# Fitting a minibinder to a carboxymuconolactone decarboxylase-like protein

Let's begin with an arginine near the end of a helix. Its side chain offers a binder two things, a positive tip to pair with and a long stem to lean against. It belongs to our target, a bacterial protein with a carboxymuconolactone decarboxylase-like domain.

Here is the target: MRPAFTKDPLFKKGLRIRKALLGAQYIESRLDQADEYTWPFEELATKTAWGMIWGRPGLPRKVRSFLNLAAMTAMNMRHELKIHIRAALRNGLTRKEIAEALLHCTIYCGYPKGVDALRIMKEVYDELDAPKRSRASGTGKSRRR

And here is our 79-residue starting binder: MRRLSREELLDEFYEFALEESKDNPEQRENVKEMYDEVKSAKDDDGDDALLDFVSFYADGNPEAQEFLDEARQLVRESR

Modelled complex:
Amino acid sequence: MRPAFTKDPLFKKGLRIRKALLGAQYIESRLDQADEYTWPFEELATKTAWGMIWGRPGLPRKVRSFLNLAAMTAMNMRHELKIHIRAALRNGLTRKEIAEALLHCTIYCGYPKGVDALRIMKEVYDELDAPKRSRASGTGKSRRR
Amino acid sequence: MRRLSREELLDEFYEFALEESKDNPEQRENVKEMYDEVKSAKDDDGDDALLDFVSFYADGNPEAQEFLDEARQLVRESR
Repeated sequence: MRPAFTKDPLFKKGLRIRKALLGAQYIESRLDQADEYTWPFEELATKTAWGMIWGRPGLPRKVRSFLNLAAMTAMNMRHELKIHIRAALRNGLTRKEIAEALLHCTIYCGYPKGVDALRIMKEVYDELDAPKRSRASGTGKSRRR
Repeated sequence: MRRLSREELLDEFYEFALEESKDNPEQRENVKEMYDEVKSAKDDDGDDALLDFVSFYADGNPEAQEFLDEARQLVRESR
């Protein structure tokens, strides 16, 4: 059973935004696996990051995505950068816009961080371009022409 | 004094959002997921869910402003 705070209006708002940015199935699975040790983080993150900050007017959500990409590149947060590249695409940034942002970050964060960020971006793009149907591992025989 | 129902406004905005995202597959998938989330909301959460969906795409988009105004009105009237 999910905690009572999941009924709070701020949590509900944050959860909707979080699902929109990160994927509904992924977030629901994450919440289904939450326990007494991790629910406090899920409450905090859902209410504050998504409900309070991402839900504010005054700065377009696409601009908020650019800020996250830059921050995560500068701090070398590889896992979070991958997540937020996917979120940026869901938020309407194009693949080219994301590449330009990370190139820009190379100048201000340094070449090693910029190169790593671009590699992570390519990993995301490759994953998105991979077939979503079952992956017939080893057989290689796809039903495509 | 528009009296569009939640369902009517949702469907009209959904068609708008699908057209706005027609050249962006990842955004288009997101539009469909958010539509499903609003459609499945059954209690007083549905008007707020619709407002959040519209707000997600209306920010910085003047063509969506009327949808945002209508969604806000639905939430006000549900109180």

Every structure and every effect on binding you will meet here is computed, and none comes from the bench.

That arginine is the target's R90, and it shares the site with K12, R16, K19 and R61. The binder approaches mainly with its second and third helices. All mutations are in the binder, and we compare each variant with the parent sequence, meaning the best design so far.

## E33->K and D45->Q

We start with two binder acids. E33, on helix 2, forms a salt bridge with the target's R90, while D45, in a loop, rests against the target's K12 and pairs with its charge. The predicted verdict on E33->K with D45->Q is a major setback. No reliable bound arrangement emerges. Removing both charge pairs while placing a lysine near an arginine is a plausible cause, though we cannot divide the blame.

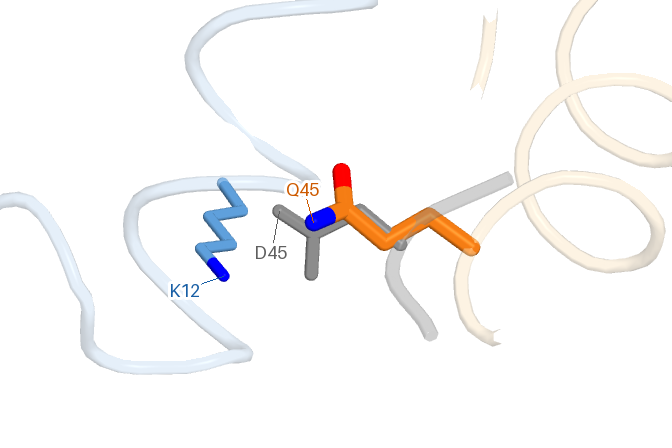
D45->Q beside the target's K12, with the old side chain gray, the new one orange and target residues blue. The close-ups each come from a single predicted structure, whose polar contacts are dashed; a bond that most other predictions lack is treated as absent in the text.

## Y57->F

The binder's Y57, on helix 3, has no consistent contact with the target. With Y57->F, the binder is predicted to grip the target better. The phenylalanine makes no consistent contact either, so the interface doesn't explain the gain. Perhaps the ring settles better within the binder without its hydroxyl. We carry this mutation forward.

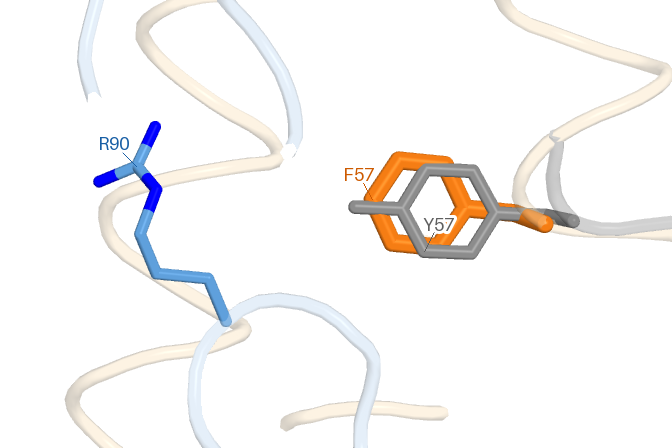
Y57->F, shown with the target's R90.

## A49->L

Also on helix 3, A49 just grazes the target's R16. With A49->L, the model suggests, the binder may well bind less avidly. Leucine does lie against R16, but the binder's D45 stops packing against the target's K12. The extra bulk may nudge that loop out of place. We keep alanine.

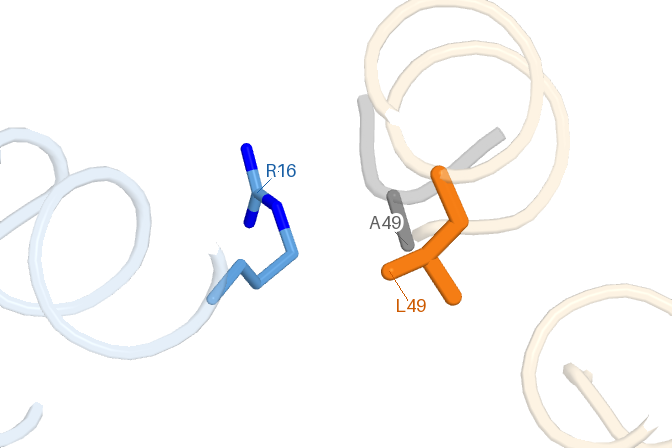
A49->L next to the target's R16.

## E29->Q and A41->L

E29, on helix 2, makes a salt bridge with the target's K132, and A41 sits in a loop with no regular target partner. Compared with the parent sequence, E29->Q with A41->L produces looser predicted binding. Neither new residue holds a contact, and D45 again loses its packing on the target's K12. Either the missing bridge or a disturbed loop could be responsible. The parent sequence stands.

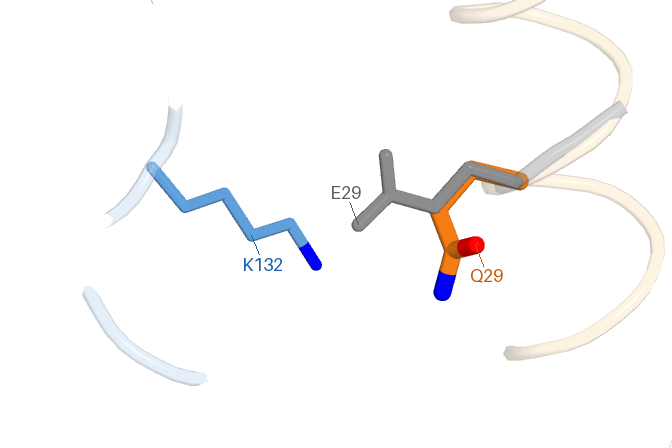
E29->Q with the target's K132.

## E29->R and D45->Y

Here the binder's E29 and D45 begin paired with the target's K132 and K12, respectively. Once E29->R and D45->Y are introduced, the modelled interaction weakens sharply. The model cannot place the binder with confidence. One acid has turned positive and the other into a bulky neutral ring, and presumably neither suits a lysine partner as well. We take neither forward.

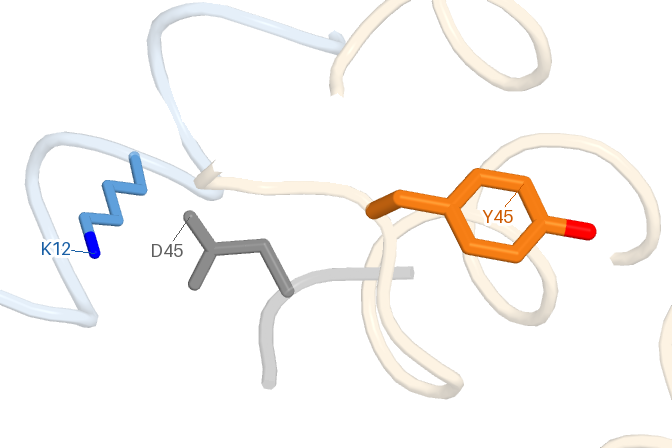
D45->Y near the target's K12, with the variant laid onto the earlier design's pose.

## E33->Q and F56->M

E33 pairs with the target's R90, and F56, on helix 3, nestles against the target's A20, L21, R61 and N91. The computed outcome of E33->Q with F56->M is a loss of binding. Glutamine trades the salt bridge for hydrogen bonds to the backbone of the target's K19 and A24, and leans on A24. Methionine keeps A20 and N91 but lets go of L21 and R61. A flexible chain probably covers this patch less well than a ring, although the lost charge may matter too. Both mutations are dropped.

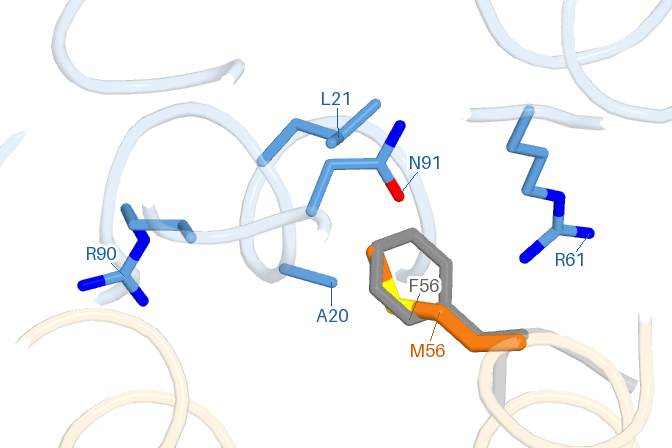
F56->M among the target's A20, L21, R61, R90 and N91.

## E33->I and D52->Q

Now we take E33, the partner of the target's R90, together with D52 on helix 3, which bridges to the target's K13 and R16. In sum, E33->I with D52->Q is a severe predicted setback. There is no dependable complex to inspect. Neither replacement can balance a positive charge, so both helices likely lose an anchor. The parent sequence stays.

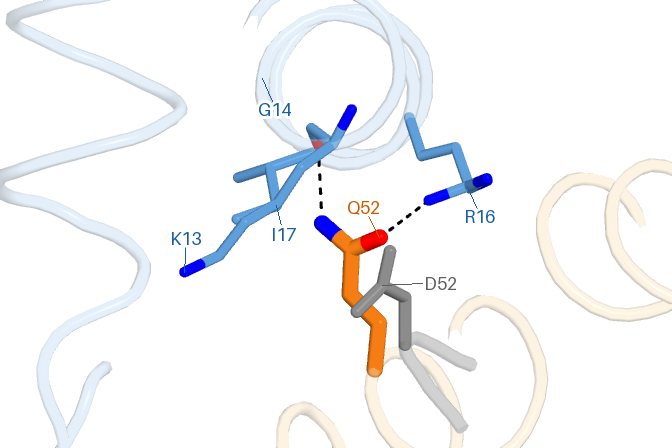
D52->Q with the target's K13, G14, R16 and I17.

## E26->L and E37->L

These glutamates lie toward opposite ends of helix 2. E26 rests on the target's L89 and L128 and pairs with its R95, while E37 pairs with its K19. With E26->L and E37->L, the binder is expected to grip the target far worse. Its placement becomes uncertain. Leucine might seem a natural neighbor for the target's leucines, but any such benefit is apparently outweighed by the lost salt bridges. We keep both acids.

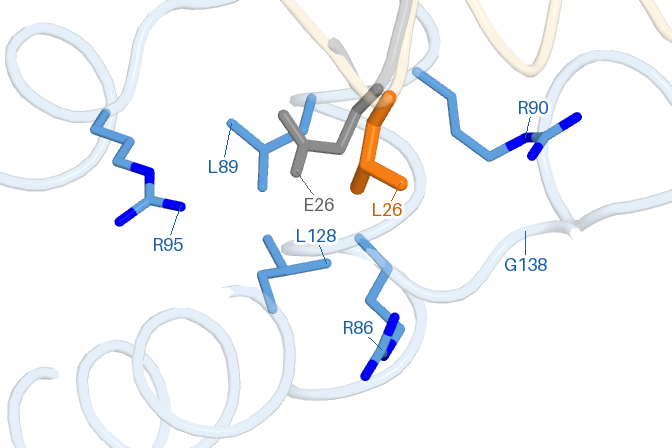
E26->L with the target's R86, L89, R90, R95, L128 and G138.

## E26->R, D52->N and D59->H

On the target, E26 touches L89, L128 and R95, and D52 pairs with K13 and R16. The binder's D59, in a loop, lies against the target's P60 and R61 and hydrogen-bonds to the R61 backbone. With E26->R, D52->N and D59->H, the prediction is that the binder may well bind far less avidly. No trustworthy pose results. This much loss of negative charge probably suits a basic surface poorly, but no single mutation can be blamed, and none is kept.

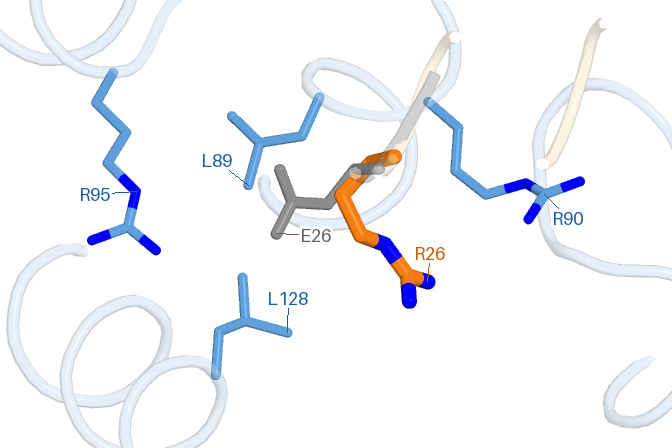
E26->R with the target's L89, R90, R95 and L128.

## E29->Q

We return to the binder's E29 and its bridge to the target's K132, this time changing nothing else. Against the parent sequence, E29->Q produces roughly equivalent predicted binding. Glutamine finds no lasting partner, so that bridge looks dispensable. This also points to A41->L, alone or in combination, as the trouble in the earlier pair. The parent sequence is unchanged.

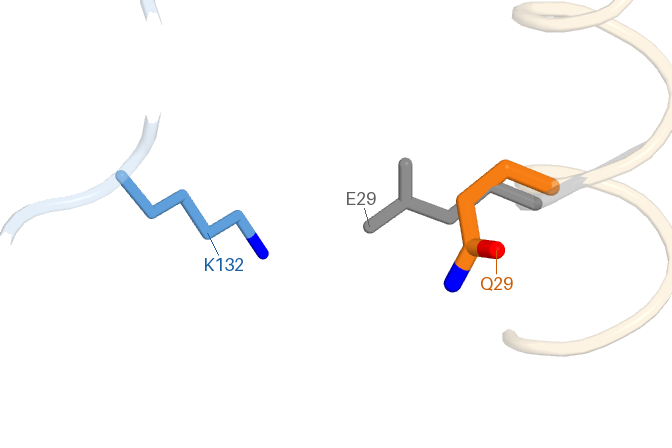
E29->Q on its own, with the target's K132.

## Q27->E, N30->A and F67->Y

On helix 2, Q27 touches the target's G92. N30 leans on and hydrogen-bonds to the target's R90, and also bonds to the backbone of A20 and R90. F67, on helix 4, has no stable target contact. Once Q27->E, N30->A and F67->Y are introduced, the computed interaction strengthens.

E27 still touches G92, A30 packs on R90 without the hydrogen bonds, and Y67 stays off the interface. Elsewhere, the binder's E26 gains contact with R90, and its M34 and A49 settle against the target's R16, with M34 leaving A20. A small, helix-friendly alanine may let the helix seat better, and another acid suits this surface, but the credit belongs to the group. All three go forward.

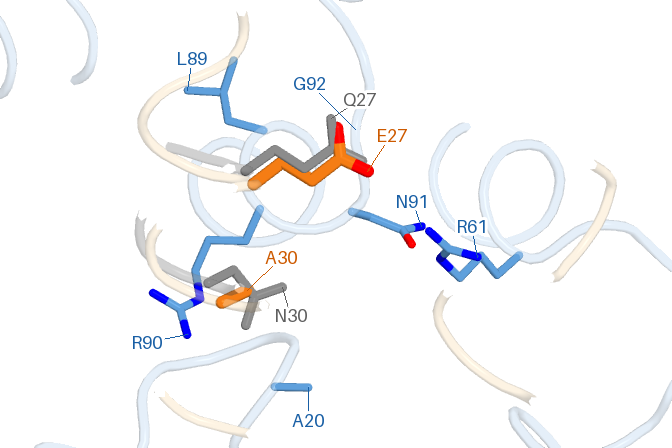
Q27->E and N30->A with the target's A20, R61, L89, R90, N91 and G92.

## D45->Q

Now we change only D45, which both packs against the target's K12 and forms a salt bridge with it. The modelled outcome of D45->Q is a loss of binding. Glutamine preserves the packing but not the bridge, which argues that the charge itself matters. The drop is milder than when E33->K came along too, hinting that the lysine added harm, though the parent sequence has since changed. Aspartate stays.

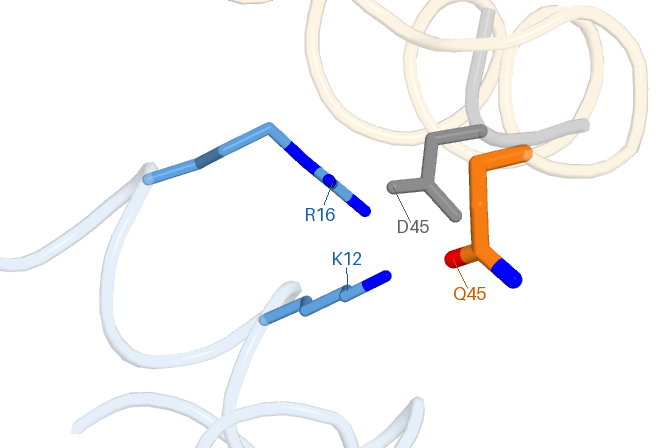
D45->Q with the target's K12 and R16.

## E29->Q and D59->N

In this parent sequence, E29 only brushes the target's R90, while D59 rests on the target's R61 and hydrogen-bonds to its backbone. Our summary for E29->Q with D59->N is a predicted improvement. Both new residues keep those contacts. The binder's D52 now packs against the target's K13, and its F56 leaves the target's A20. A backbone hydrogen bond needs no charge, so asparagine can plausibly do the job. Since E29->Q was neutral earlier, D59->N is the likelier contributor, but it is not tested alone. We adopt both.

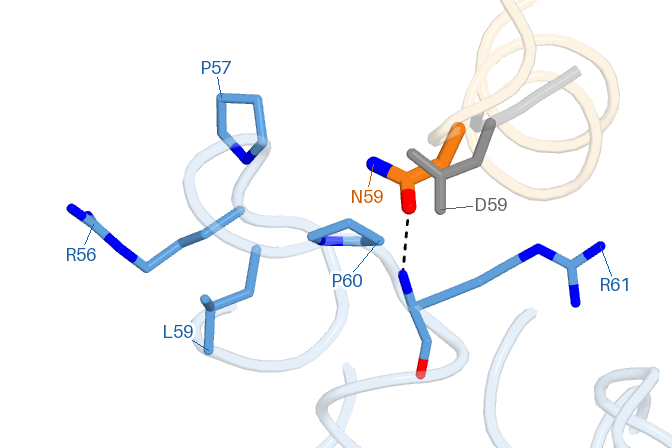
D59->N with the target's R56, P57, L59, P60 and R61.

## D52->T and F56->Y

On helix 3, D52 lies against the target's K13 and R16, pairing with the latter. F56 contacts the target's I17, L21 and R61, and its backbone hydrogen-bonds to R61. With D52->T and F56->Y, the binder grips the target much worse in the model. No convincing complex forms. Threonine gives up the charge, and tyrosine brings a hydroxyl to a largely greasy patch, so either could be at fault. Neither is retained.

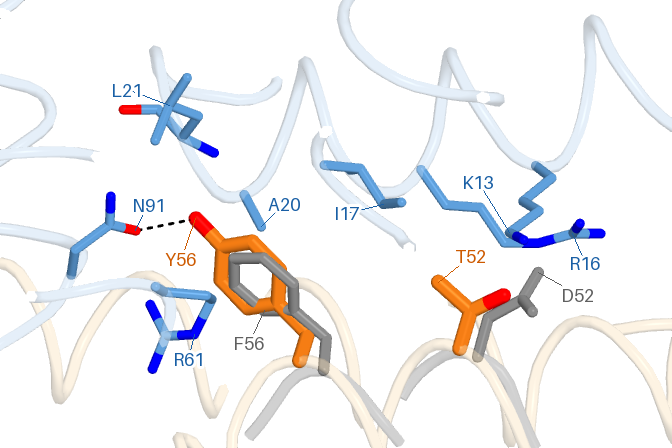
F56->Y and D52->T with the target's K13, R16, I17, A20, L21, R61 and N91.

## E26->K

At this point the binder's E26 lies across the target's L89, R90 and L128. With E26->K, we expect the binder may well bind less avidly. Lysine keeps L89 and R90 but loses L128, and the binder's F56 shifts from the target's L21 to A20. The lysine's stem can still pack, but its positive tip is probably unwelcome near R90. We keep glutamate.

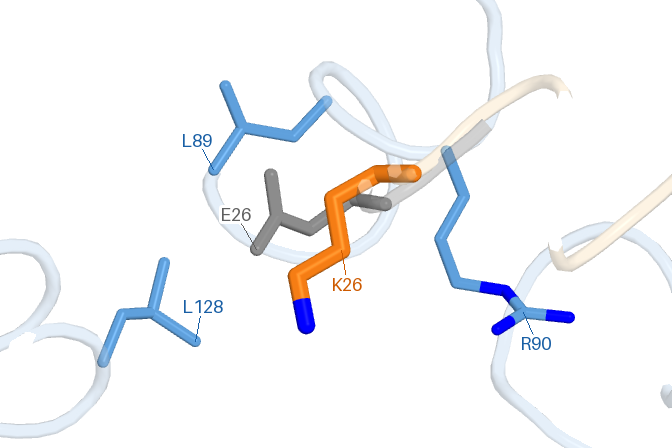
E26->K with the target's L89, R90 and L128.

## V31->I and L50->A

Neither V31 on helix 2 nor L50 on helix 3 makes sustained contact with the target. Relative to the parent sequence, V31->I with L50->A produces tighter predicted binding. The new residues also stay off the target. The binder's M34 regains the target's A20, while N24 loses a hydrogen bond to the target's L89 backbone and D52 stops packing on R16. These shifts don't clearly explain the gain, which may come from repacking between the binder's helices. Both mutations are kept.

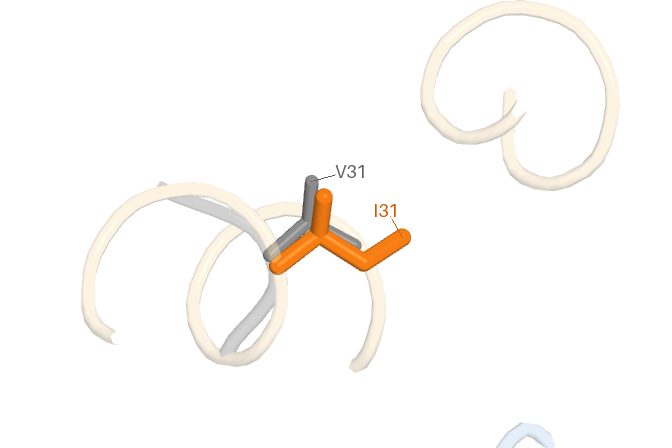
V31->I, with no target residue close enough to be drawn.

## What this target asks of a binder

The best design overall carries Q27->E, E29->Q, N30->A, V31->I, L50->A, Y57->F, D59->N and F67->Y. It is predicted to bind far better than the starting design, with a confidently modelled interface.

Its sequence is: MRRLSREELLDEFYEFALEESKDNPEERQAIKEMYDEVKSAKDDDGDDAALDFVSFFANGNPEAQEYLDEARQLVRESR

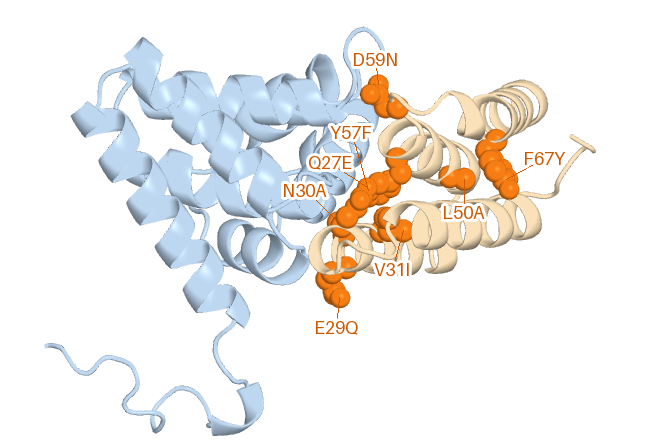
The whole final complex, with the target pale blue, the binder pale orange and side chains that differ from the start as orange spheres.

Above all, the predictions favor acids facing the target's positive charges. Binder E33 pairs with target R90, E37 with K19, D45 with K12, D52 with R16 and, in the final model, E27 with R61. Binder E26 lies over target L89, R90 and L128. Single mutations support the acids at 26 and 45, while the case for the others rests on combined changes.

Between the charges, the predictions favor nonpolar side chains of the appropriate size. Binder F56 covers target I17, L21 and R61, F57 now also reaches R61, and M34 meets R16 and A20. Small alanines at binder positions 30 and 49 fit against target R90 and R16. At the edges, the binder's neutral N24 hydrogen-bonds to the backbone of target G92 and L93, and its N59 to that of target R56 and R61.

The predictions argue against reversing or stripping away the anchoring acids, adding bulk at binder position 49 or probably 41, and, more tentatively, replacing F56. Yet they do not require every acid, since binder positions 29 and 59 do well as amides, and they suggest that residues out of the target's reach deserve attention too.